# Fitting a minibinder to a DUF1330 domain-containing protein

This site on a DUF1330 domain-containing protein from Aromatoleum posed a mixed chemical problem. Valines and aromatic rings lay among glutamines and charged residues, so a binder had to cover nonpolar surface while satisfying nearby polar groups.

Target sequence: MIVSKRGSSGPTYVVARSGVQWNPCRGNNDERCCGRPCLKRGPTDAFWRIKVKGYWIILGSDVTDQAAQQEYGRLWAPIGERYGARVRSLDAGVLVESRSSRRVLAVEFPSYEQAQACYKDPAYTQAKEFALRASQRELIIIEGDLT

Starting minibinder, 94 residues: FNNLLAILDQGPGNAEEAYRELMRSSSRIRRLLRRLIRLGDRDDDSEEEKREIRRIIRRLIRLVDSDDSLTASLARVIASNPKLKNIMYDMYAP

Co-folded model of the target and the binder:
Amino acid sequence: MIVSKRGSSGPTYVVARSGVQWNPCRGNNDERCCGRPCLKRGPTDAFWRIKVKGYWIILGSDVTDQAAQQEYGRLWAPIGERYGARVRSLDAGVLVESRSSRRVLAVEFPSYEQAQACYKDPAYTQAKEFALRASQRELIIIEGDLT
Amino acid sequence: FNNLLAILDQGPGNAEEAYRELMRSSSRIRRLLRRLIRLGDRDDDSEEEKREIRRIIRRLIRLVDSDDSLTASLARVIASNPKLKNIMYDMYAP
């Protein structure tokens, strides 16, 4: 449940969407919504849409072709911006059960649909050619809230 | 900070001016930048050093994130050092 922020303390996210409305069931009575939780679409629906995103999760080897990696980065930059992508470079930490993975990245997109569309874009198909020369990787596309 | 790689690709530009702008900002940025440059100038390729370079780059990016001019200056300083530039591409070209 997303709660409206009041006062000056701690951040609480309030989604100002046309569908978000106060629950009409008044809270002062012990018969609140017939003794059952009121079904409401506003806050729960807004929370789901704000929090659920699309991601590329990448486990990659060390880069062995730096020129290919640079060209990939050059081609990636406008593609990532087009799809609202945010790249998060992560520390691989302790490699416990890893065959070849040495790098961990996540790319956050506004939605699962955008994450999929980015991968299928012909511009990405071109850029990917260089990524695959530069290193080996596992890339999966998921939907979720990883924040 | 969606355009870091685009700025990196444009090259160093005036890297000395970019360095001076960053050095005028905050003590935390100055310390991290000096350490980053020292590590970038070393002829060491160990995984321990690369991990420290990546840690510093992530911290600097967070510190400059709200300032487009400082973000561009950071990218230009990194672009002026081939070792740091390569690491940056490894970190942010998915």
């Amino acid at each position: 449940m997303i709660v409206s922020k009041r006062g000056s303390s701690g951040p609480t996210y309030v989604v100002a969407r046309s569908g978000v409305q106060w629950n009409p069931c008044r809270g002062n009575n012990d018969e609140r919504c017939c003794g059952r939780p009121c079904l409401k679409r506003g806050p729960t629906d807004a929370f789901w849409r704000i929090k659920v995103k699309g991601y590329w999760i990448i486990l990659g080897s060390d880069v062995t072709d730096q020129a290919a990696q640079q060209e990939y980065g050059r081609l990636w930059a406008p593609i990532g911006e087009r799809y609202g992508a945010r790249v998060r470079s992560l520390d691989a930490g302790v490699l416990v059960e890893s065959r070849s993975s040495r790098r961990v990245l996540a790319v956050e997109f506004p939605s699962y649909e955008q994450a999929q569309a980015c991968y299928k874009d012909p511009a990405y198909t071109q850029a990917k050619e260089f990524a695959l020369r530069a290193s080996q990787r596992e890339l999966i596309i998921i939907e979720g809230d990883l924040t | 900070f969606n355009n870091l790689l685009a700025i990196l690709d444009q090259g160093p530009g005036n890297a000395e001016e970019a360095y001076r702008e960053l050095m005028r900002s905050s003590s935390r940025i100055r310390r991290l930048l000096r350490r980053l440059i020292r590590l970038g100038d070393r002829d060491d390729d160990s995984e321990e050093e690369k991990r420290e370079i990546r840690r510093i780059i992530r911290r600097l990016i967070r510190l400059v994130d709200s300032d487009d001019s400082l973000t561009a200056s950071l990218a230009r300083v990194i672009a002026s050092n081939p070792k740091l530039k390569n690491i940056m591409y490894d970190m942010y070209a998915p």

All complexes were modelled and all binding outcomes predicted, with nothing measured. Each mutant was built on the baseline, the best design so far, and its changes were kept only if it improved on that design. Changes always refer to binder residues.

## Asp90Asn + Met91Val

In binder helix 6, Asp90 lay against target Val63 and made a backbone hydrogen bond to target Arg103, while Met91 rested on target Ser89. With these changes engineered in, the target was predicted to find the binder a looser partner.

Asn90 kept the old contacts and added a hydrogen bond to target Gln66, but Val91 only grazed target Val87 and Leu105. The short, branched valine may have been unable to reach Ser89.

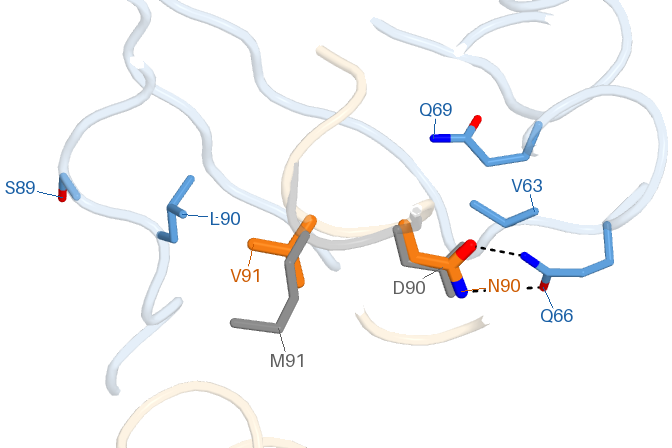
Asp90Asn + Met91Val, with old side chains gray, new ones orange, and target Val63, Gln66, Gln69, Ser89 and Leu90 blue. The close-ups each come from a single predicted structure, whose polar contacts are dashed; the discussion ignores those that don't recur across predictions.

## Ala6Gly + Tyr89Leu

Ala6 in helix 1 brushed target Ala77. Tyr89 in helix 6 covered target Gln70 and Gly73 and made a backbone hydrogen bond to target Gln69. Here the changes lowered predicted binding.

Gly6 still brushed Ala77, but Leu89 lost Gly73, and binder Asn86 lost its hydrogen bond to Gln70. A flat ring probably covered the glycine better, although Gly6 could also have loosened its helix.

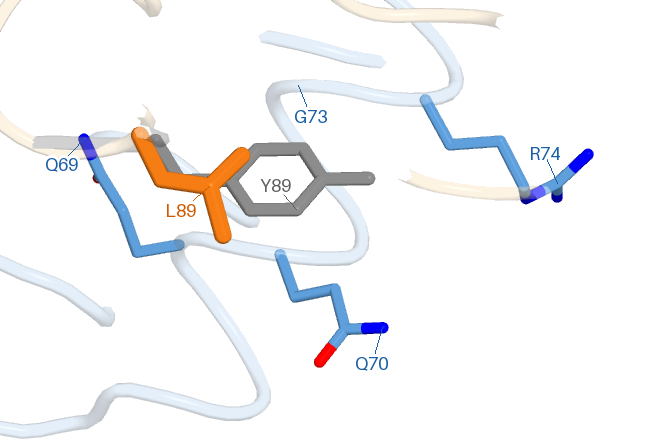
Tyr89Leu beside target Gln69, Gln70, Gly73 and Arg74.

## Asp90Asn + Met91Leu

Asp90 contacted target Val63 and Arg103, and Met91 met target Ser89. Put simply, this mutant was expected to stick about as tightly as the baseline.

Asn90 again bonded to target Gln66, while Leu91 stayed against Ser89 and added a backbone hydrogen bond to it. Only position 91 distinguished this mutant from the first, so leucine suited it better than valine, perhaps through longer reach.

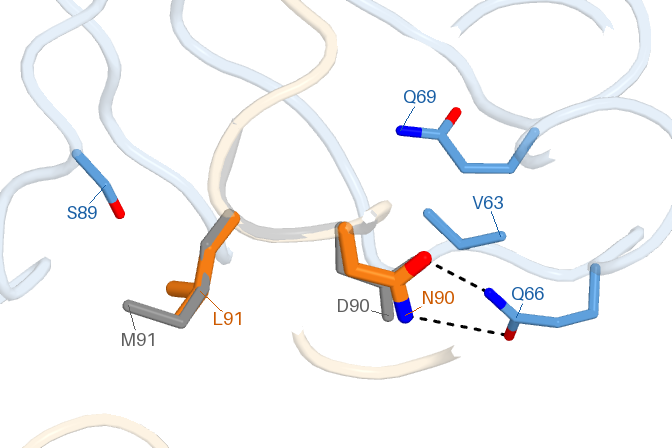
Asp90Asn + Met91Leu with target Val63, Gln66, Gln69 and Ser89.

## Arg58Gly + Pro94Glu

Arg58 in helix 4 skimmed target Ser89, Leu90 and Asp91. The terminal Pro94 nestled against target Trp76, Val87 and Val107, with a backbone hydrogen bond to target Arg137. With both replaced, the target was predicted to find the binder a far looser partner.

No reliable bound arrangement emerged. Putting a carboxylate into proline's nonpolar pocket was plausibly costly, though glycine may also have destabilized helix 4.

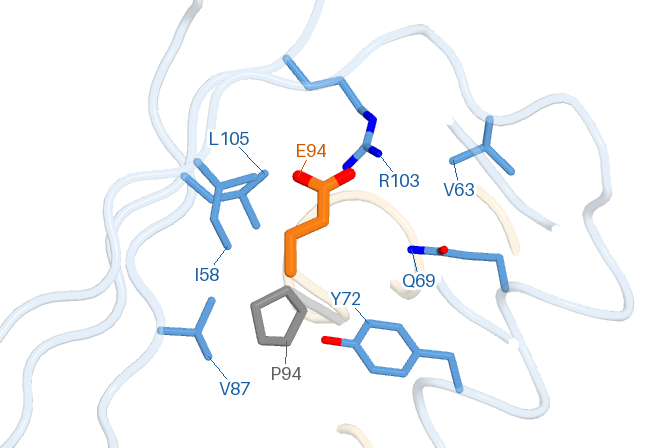
Pro94Glu laid onto the baseline pose, near target Ile58, Tyr72, Val87 and Leu105.

## Asn3Thr + Asn86Leu

Asn3 barely reached target Glu81, whereas Asn86 leaned on target Gln66 and hydrogen-bonded to target Gln70. Here the pair reduced computed binding.

Thr3 made no lasting contact, and Leu86 only grazed the glutamines. Leucine's side chain cannot hydrogen-bond, which likely contributed.

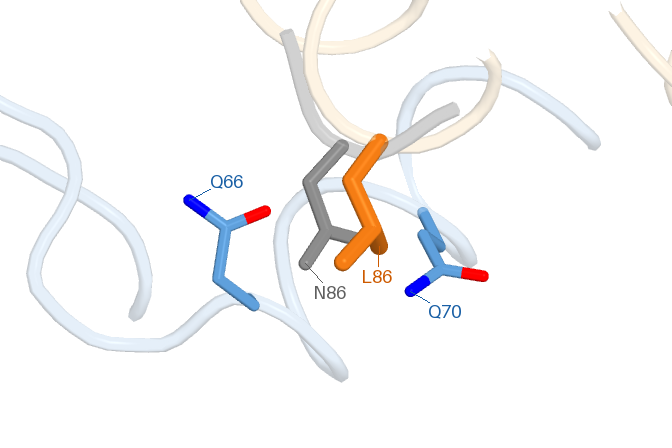
Asn86Leu beside target Gln66 and Gln70.

## Pro12Gly + Met91Leu

Pro12 sat in a loop with no steady target contact, and Met91 lay on target Ser89. In short, the modelled binder held on much as before.

Gly12 stayed unengaged, and Leu91 repeated its backbone bond to Ser89. Contacts gained elsewhere, including a salt bridge from binder Asp9 to target Arg74, brought no clear benefit.

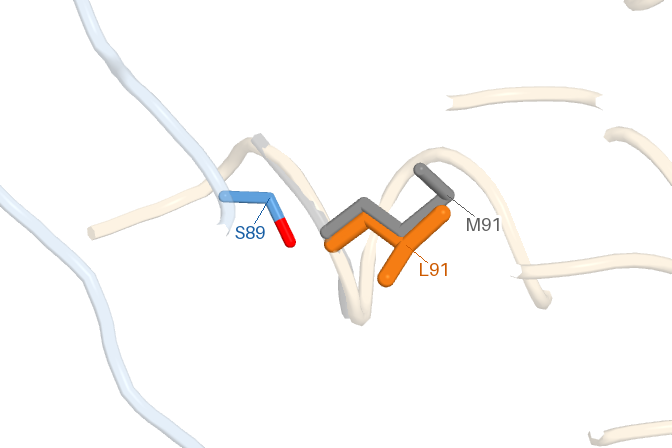
Met91Leu beside target Ser89.

## Asp90Ser + Tyr92His

Asp90 engaged target Val63 and Arg103, while Tyr92 lay across target strand residues Val87 and Ser89. With these changes built in, the target was expected to find the binder a much weaker partner.

The pose shifted. Ser90 moved to target Gln69 and Gln70, His92 scarcely reached Val87, and binder Asn86 lost its hydrogen bond to Gln70. The smaller side chains may have packed too poorly to hold helix 6 in place.

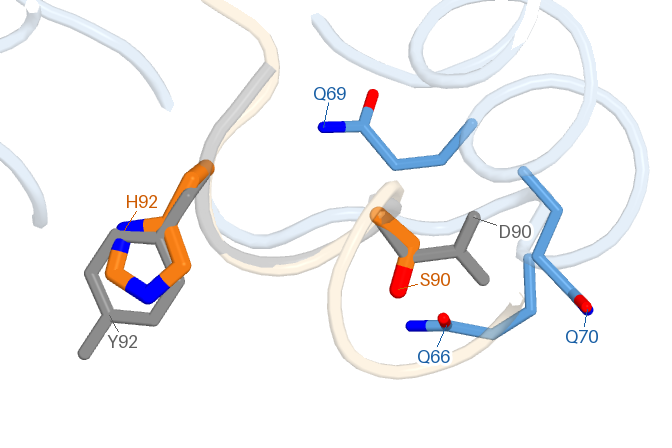
Asp90Ser + Tyr92His, with the old binder laid onto the new pose, near target Gln66, Gln69 and Gln70.

## Leu5Glu + Asp9Lys

In helix 1, Leu5 lightly touched target Gly73, Trp76 and Ala77, and Asp9 rested against target Arg74. Here the changes weakened predicted binding.

The binder shifted, leaving Glu5 against target Glu81 and Lys9 just touching it. Repulsion between Lys9 and Arg74, or between the glutamates, could explain the loss.

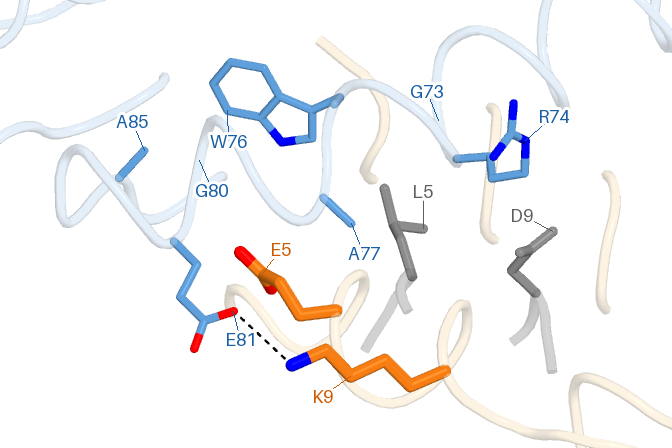
Leu5Glu + Asp9Lys with target Gly73, Arg74, Trp76, Ala77 and Glu81.

## Tyr89Trp + Asp90His

Tyr89 contacted target Gln69, Gln70 and Gly73, and Asp90 met target Val63 and Arg103. Put simply, the mutant was predicted to stick far less tightly.

It could not be placed confidently on the target. Enlarging adjacent residues may have crowded this closely fitted stretch.

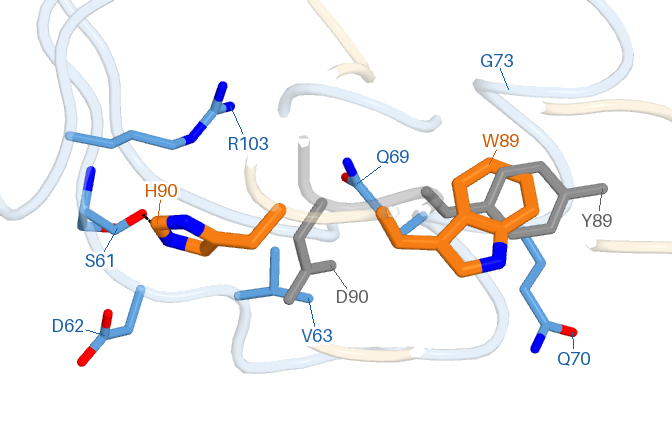
Tyr89Trp + Asp90His with target Val63, Gln69, Gln70, Gly73 and Arg103.

## Asn3Leu + Asp90Asn

Asn3 brushed target Glu81, and Asp90 touched target Val63 and Arg103. Given these changes, the target was predicted to find the binder an essentially unchanged partner.

Leu3 had no steady contact, while Asn90 kept aspartate's contacts and bonded to target Gln66. The similarly sized amide seemed an adequate substitute for the acid.

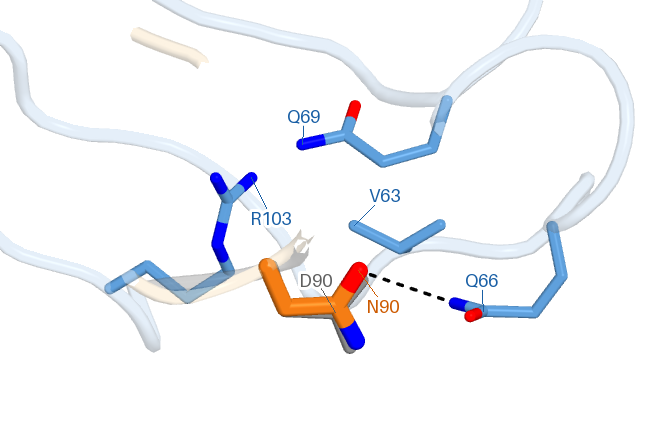
Asp90Asn among target Val63, Gln66, Gln69 and Arg103.

## Arg58Phe + Tyr92His

Arg58 skirted target Ser89, Leu90 and Asp91, and Tyr92 covered target Val87 and Ser89. Here the pair sharply lowered modelled binding.

There was no dependable pose to inspect. Both mutants carrying His92 had fared badly, casting suspicion on histidine, although neither isolated it.

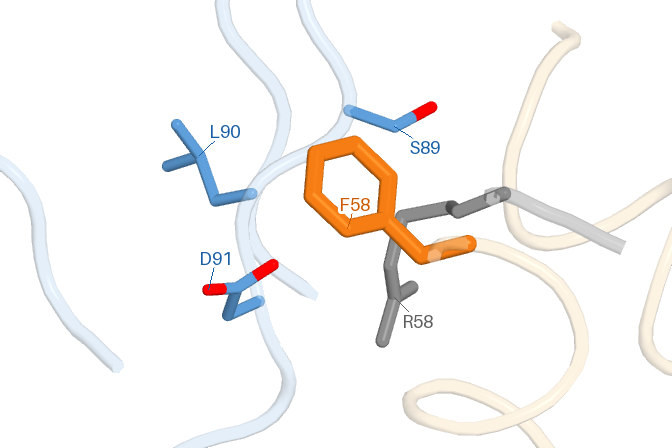
Arg58Phe beside target Ser89, Leu90 and Asp91.

## Met91Leu + Tyr92Phe

Met91 and Tyr92 both rested on target Ser89, with the tyrosine also covering target Val87. In plain terms, this mutant was expected to stick less tightly.

Leu91 made its backbone bond, and Phe92 kept the ring's packing partners, so the contacts did not explain the decline. Since Leu91 had been tolerated before, the missing hydroxyl was the likelier cause.

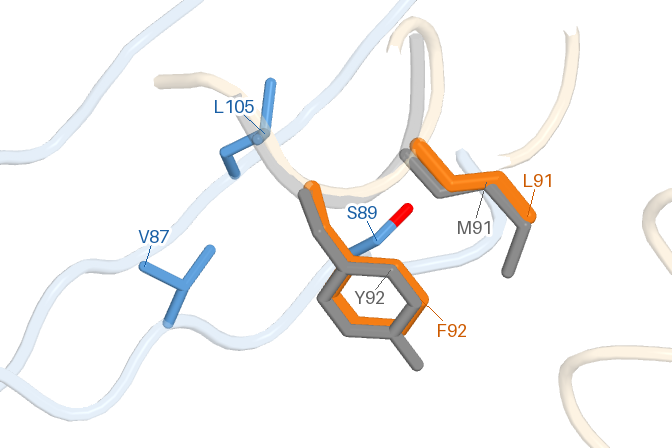
Met91Leu + Tyr92Phe with target Val87, Ser89 and Leu105.

## Met91Asn + Pro94Leu

Met91 touched target Ser89, and Pro94 sat among target Trp76, Val87 and Val107. With both changed, the target was predicted to find the binder a far looser partner.

No convincing pose emerged. Leucine is nonpolar, so the pocket may require proline's compact ring as well as its greasiness, though Asn91 could share the blame.

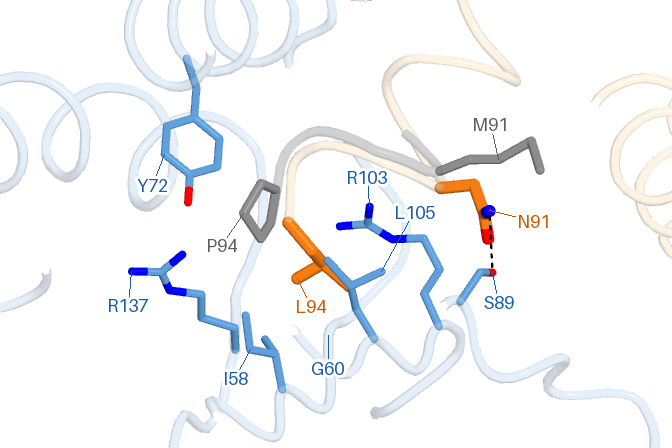
Met91Asn + Pro94Leu with target Ile58, Tyr72, Ser89, Leu105 and Arg137.

## Lys85His + Asp90Ser

Lys85 in helix 6 grazed target Gln70, and Asp90 contacted target Val63 and Arg103. Here the changes greatly reduced predicted binding.

His85 had no stable contact. Ser90 kept the backbone bond to Arg103 but lost Val63, as in the earlier Ser90 mutant, suggesting that serine was too short.

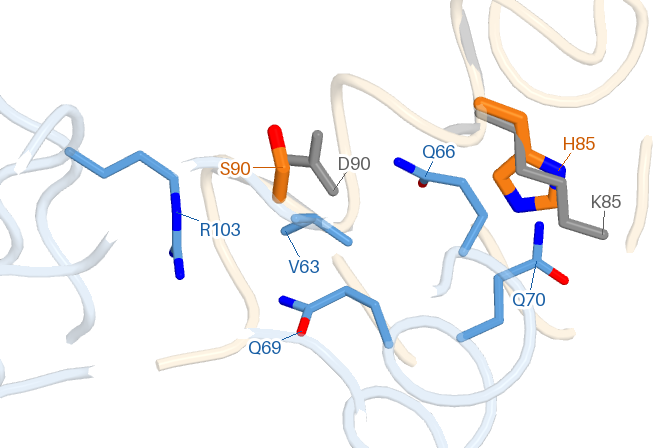
Lys85His + Asp90Ser with target Val63, Gln66, Gln70 and Arg103.

## Phe1Met + Asp9Ser

Phe1, at the binder's amino terminus, had no steady target contact, and Asp9 lay against target Arg74. Put simply, the mutant was predicted to stick more tightly, and it became the baseline.

Met1 remained unengaged, and Ser9 still lay against Arg74. A negative charge there was apparently unnecessary, but these contacts did not explain the gain or show which change supplied it.

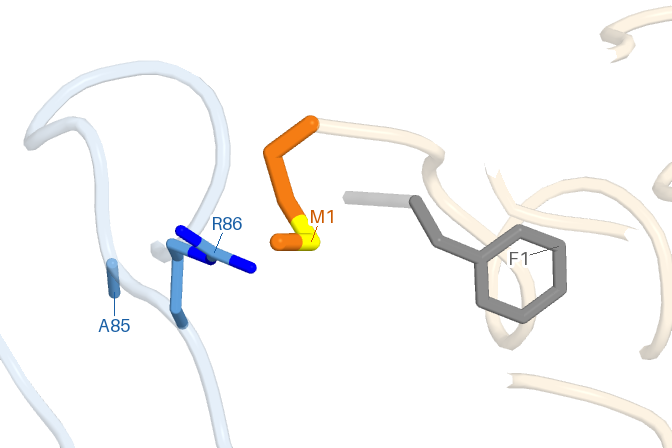
Phe1Met with target Ala85 and Arg86.

## Pro82Glu + Asp90Asn

In the new baseline, Pro82 in helix 6 made no lasting target contact. Asp90 touched target Val63 and Arg103 and now also hydrogen-bonded to target Gln66. With these changes added, the target was predicted to find the binder a tighter partner, and both were kept.

Glu82 formed a hydrogen bond to target Gln70, while Asn90 preserved aspartate's contacts. Asn90 had brought no evident gain in earlier pairings, so Glu82 was the likelier contributor, though it was never tested alone.

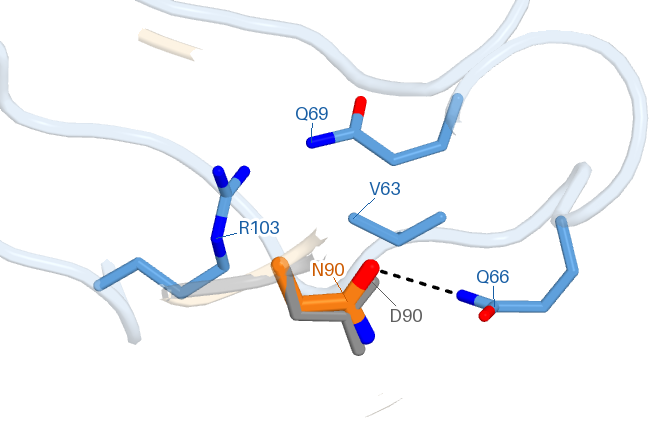
Asp90Asn beside target Val63, Gln66, Gln69 and Arg103.

## Phe1Met + Asp9Ser + Pro82Glu + Asp90Asn

The best design carried these four changes and was predicted to bind far better than the start, with a confidently modelled interface.

Final sequence: MNNLLAILSQGPGNAEEAYRELMRSSSRIRRLLRRLIRLGDRDDDSEEEKREIRRIIRRLIRLVDSDDSLTASLARVIASNEKLKNIMYNMYAP

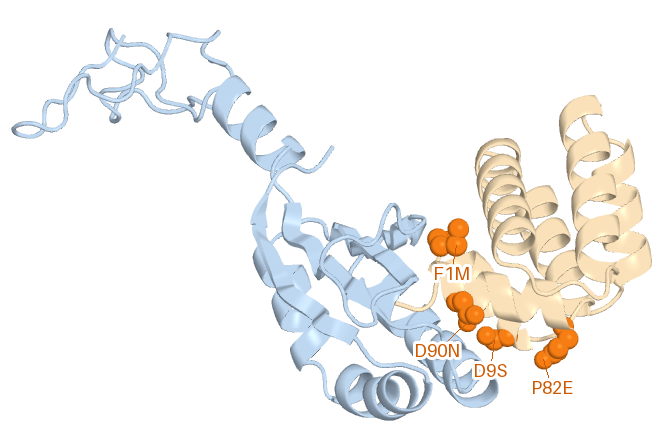
The final complex, with the target pale blue, the binder pale orange and side chains differing from the start as orange spheres.

The predictions favored an interface carried by binder helix 6 and its tail. On the binder, that meant proline at 94 for the nonpolar pocket, tyrosines at 89 and 92 for broad packing, methionine or leucine at 91, and asparagine or aspartate at 90 to reach target Val63. Hydrogen-bonding side chains at 82 and 86 suited target Gln70, and a small polar residue at 9 suited target Arg74. In support, binder Asn2 hydrogen-bonded to target Trp76, and binder Arg54 and Arg58 formed salt bridges with target Asp91.

Although the changes were tested only in pairs, the predictions favored leaving binder Pro94 and both interface tyrosines intact. They also argued against serine or histidine at 90, valine at 91, leucine at 86, and like charges facing each other along helix 1.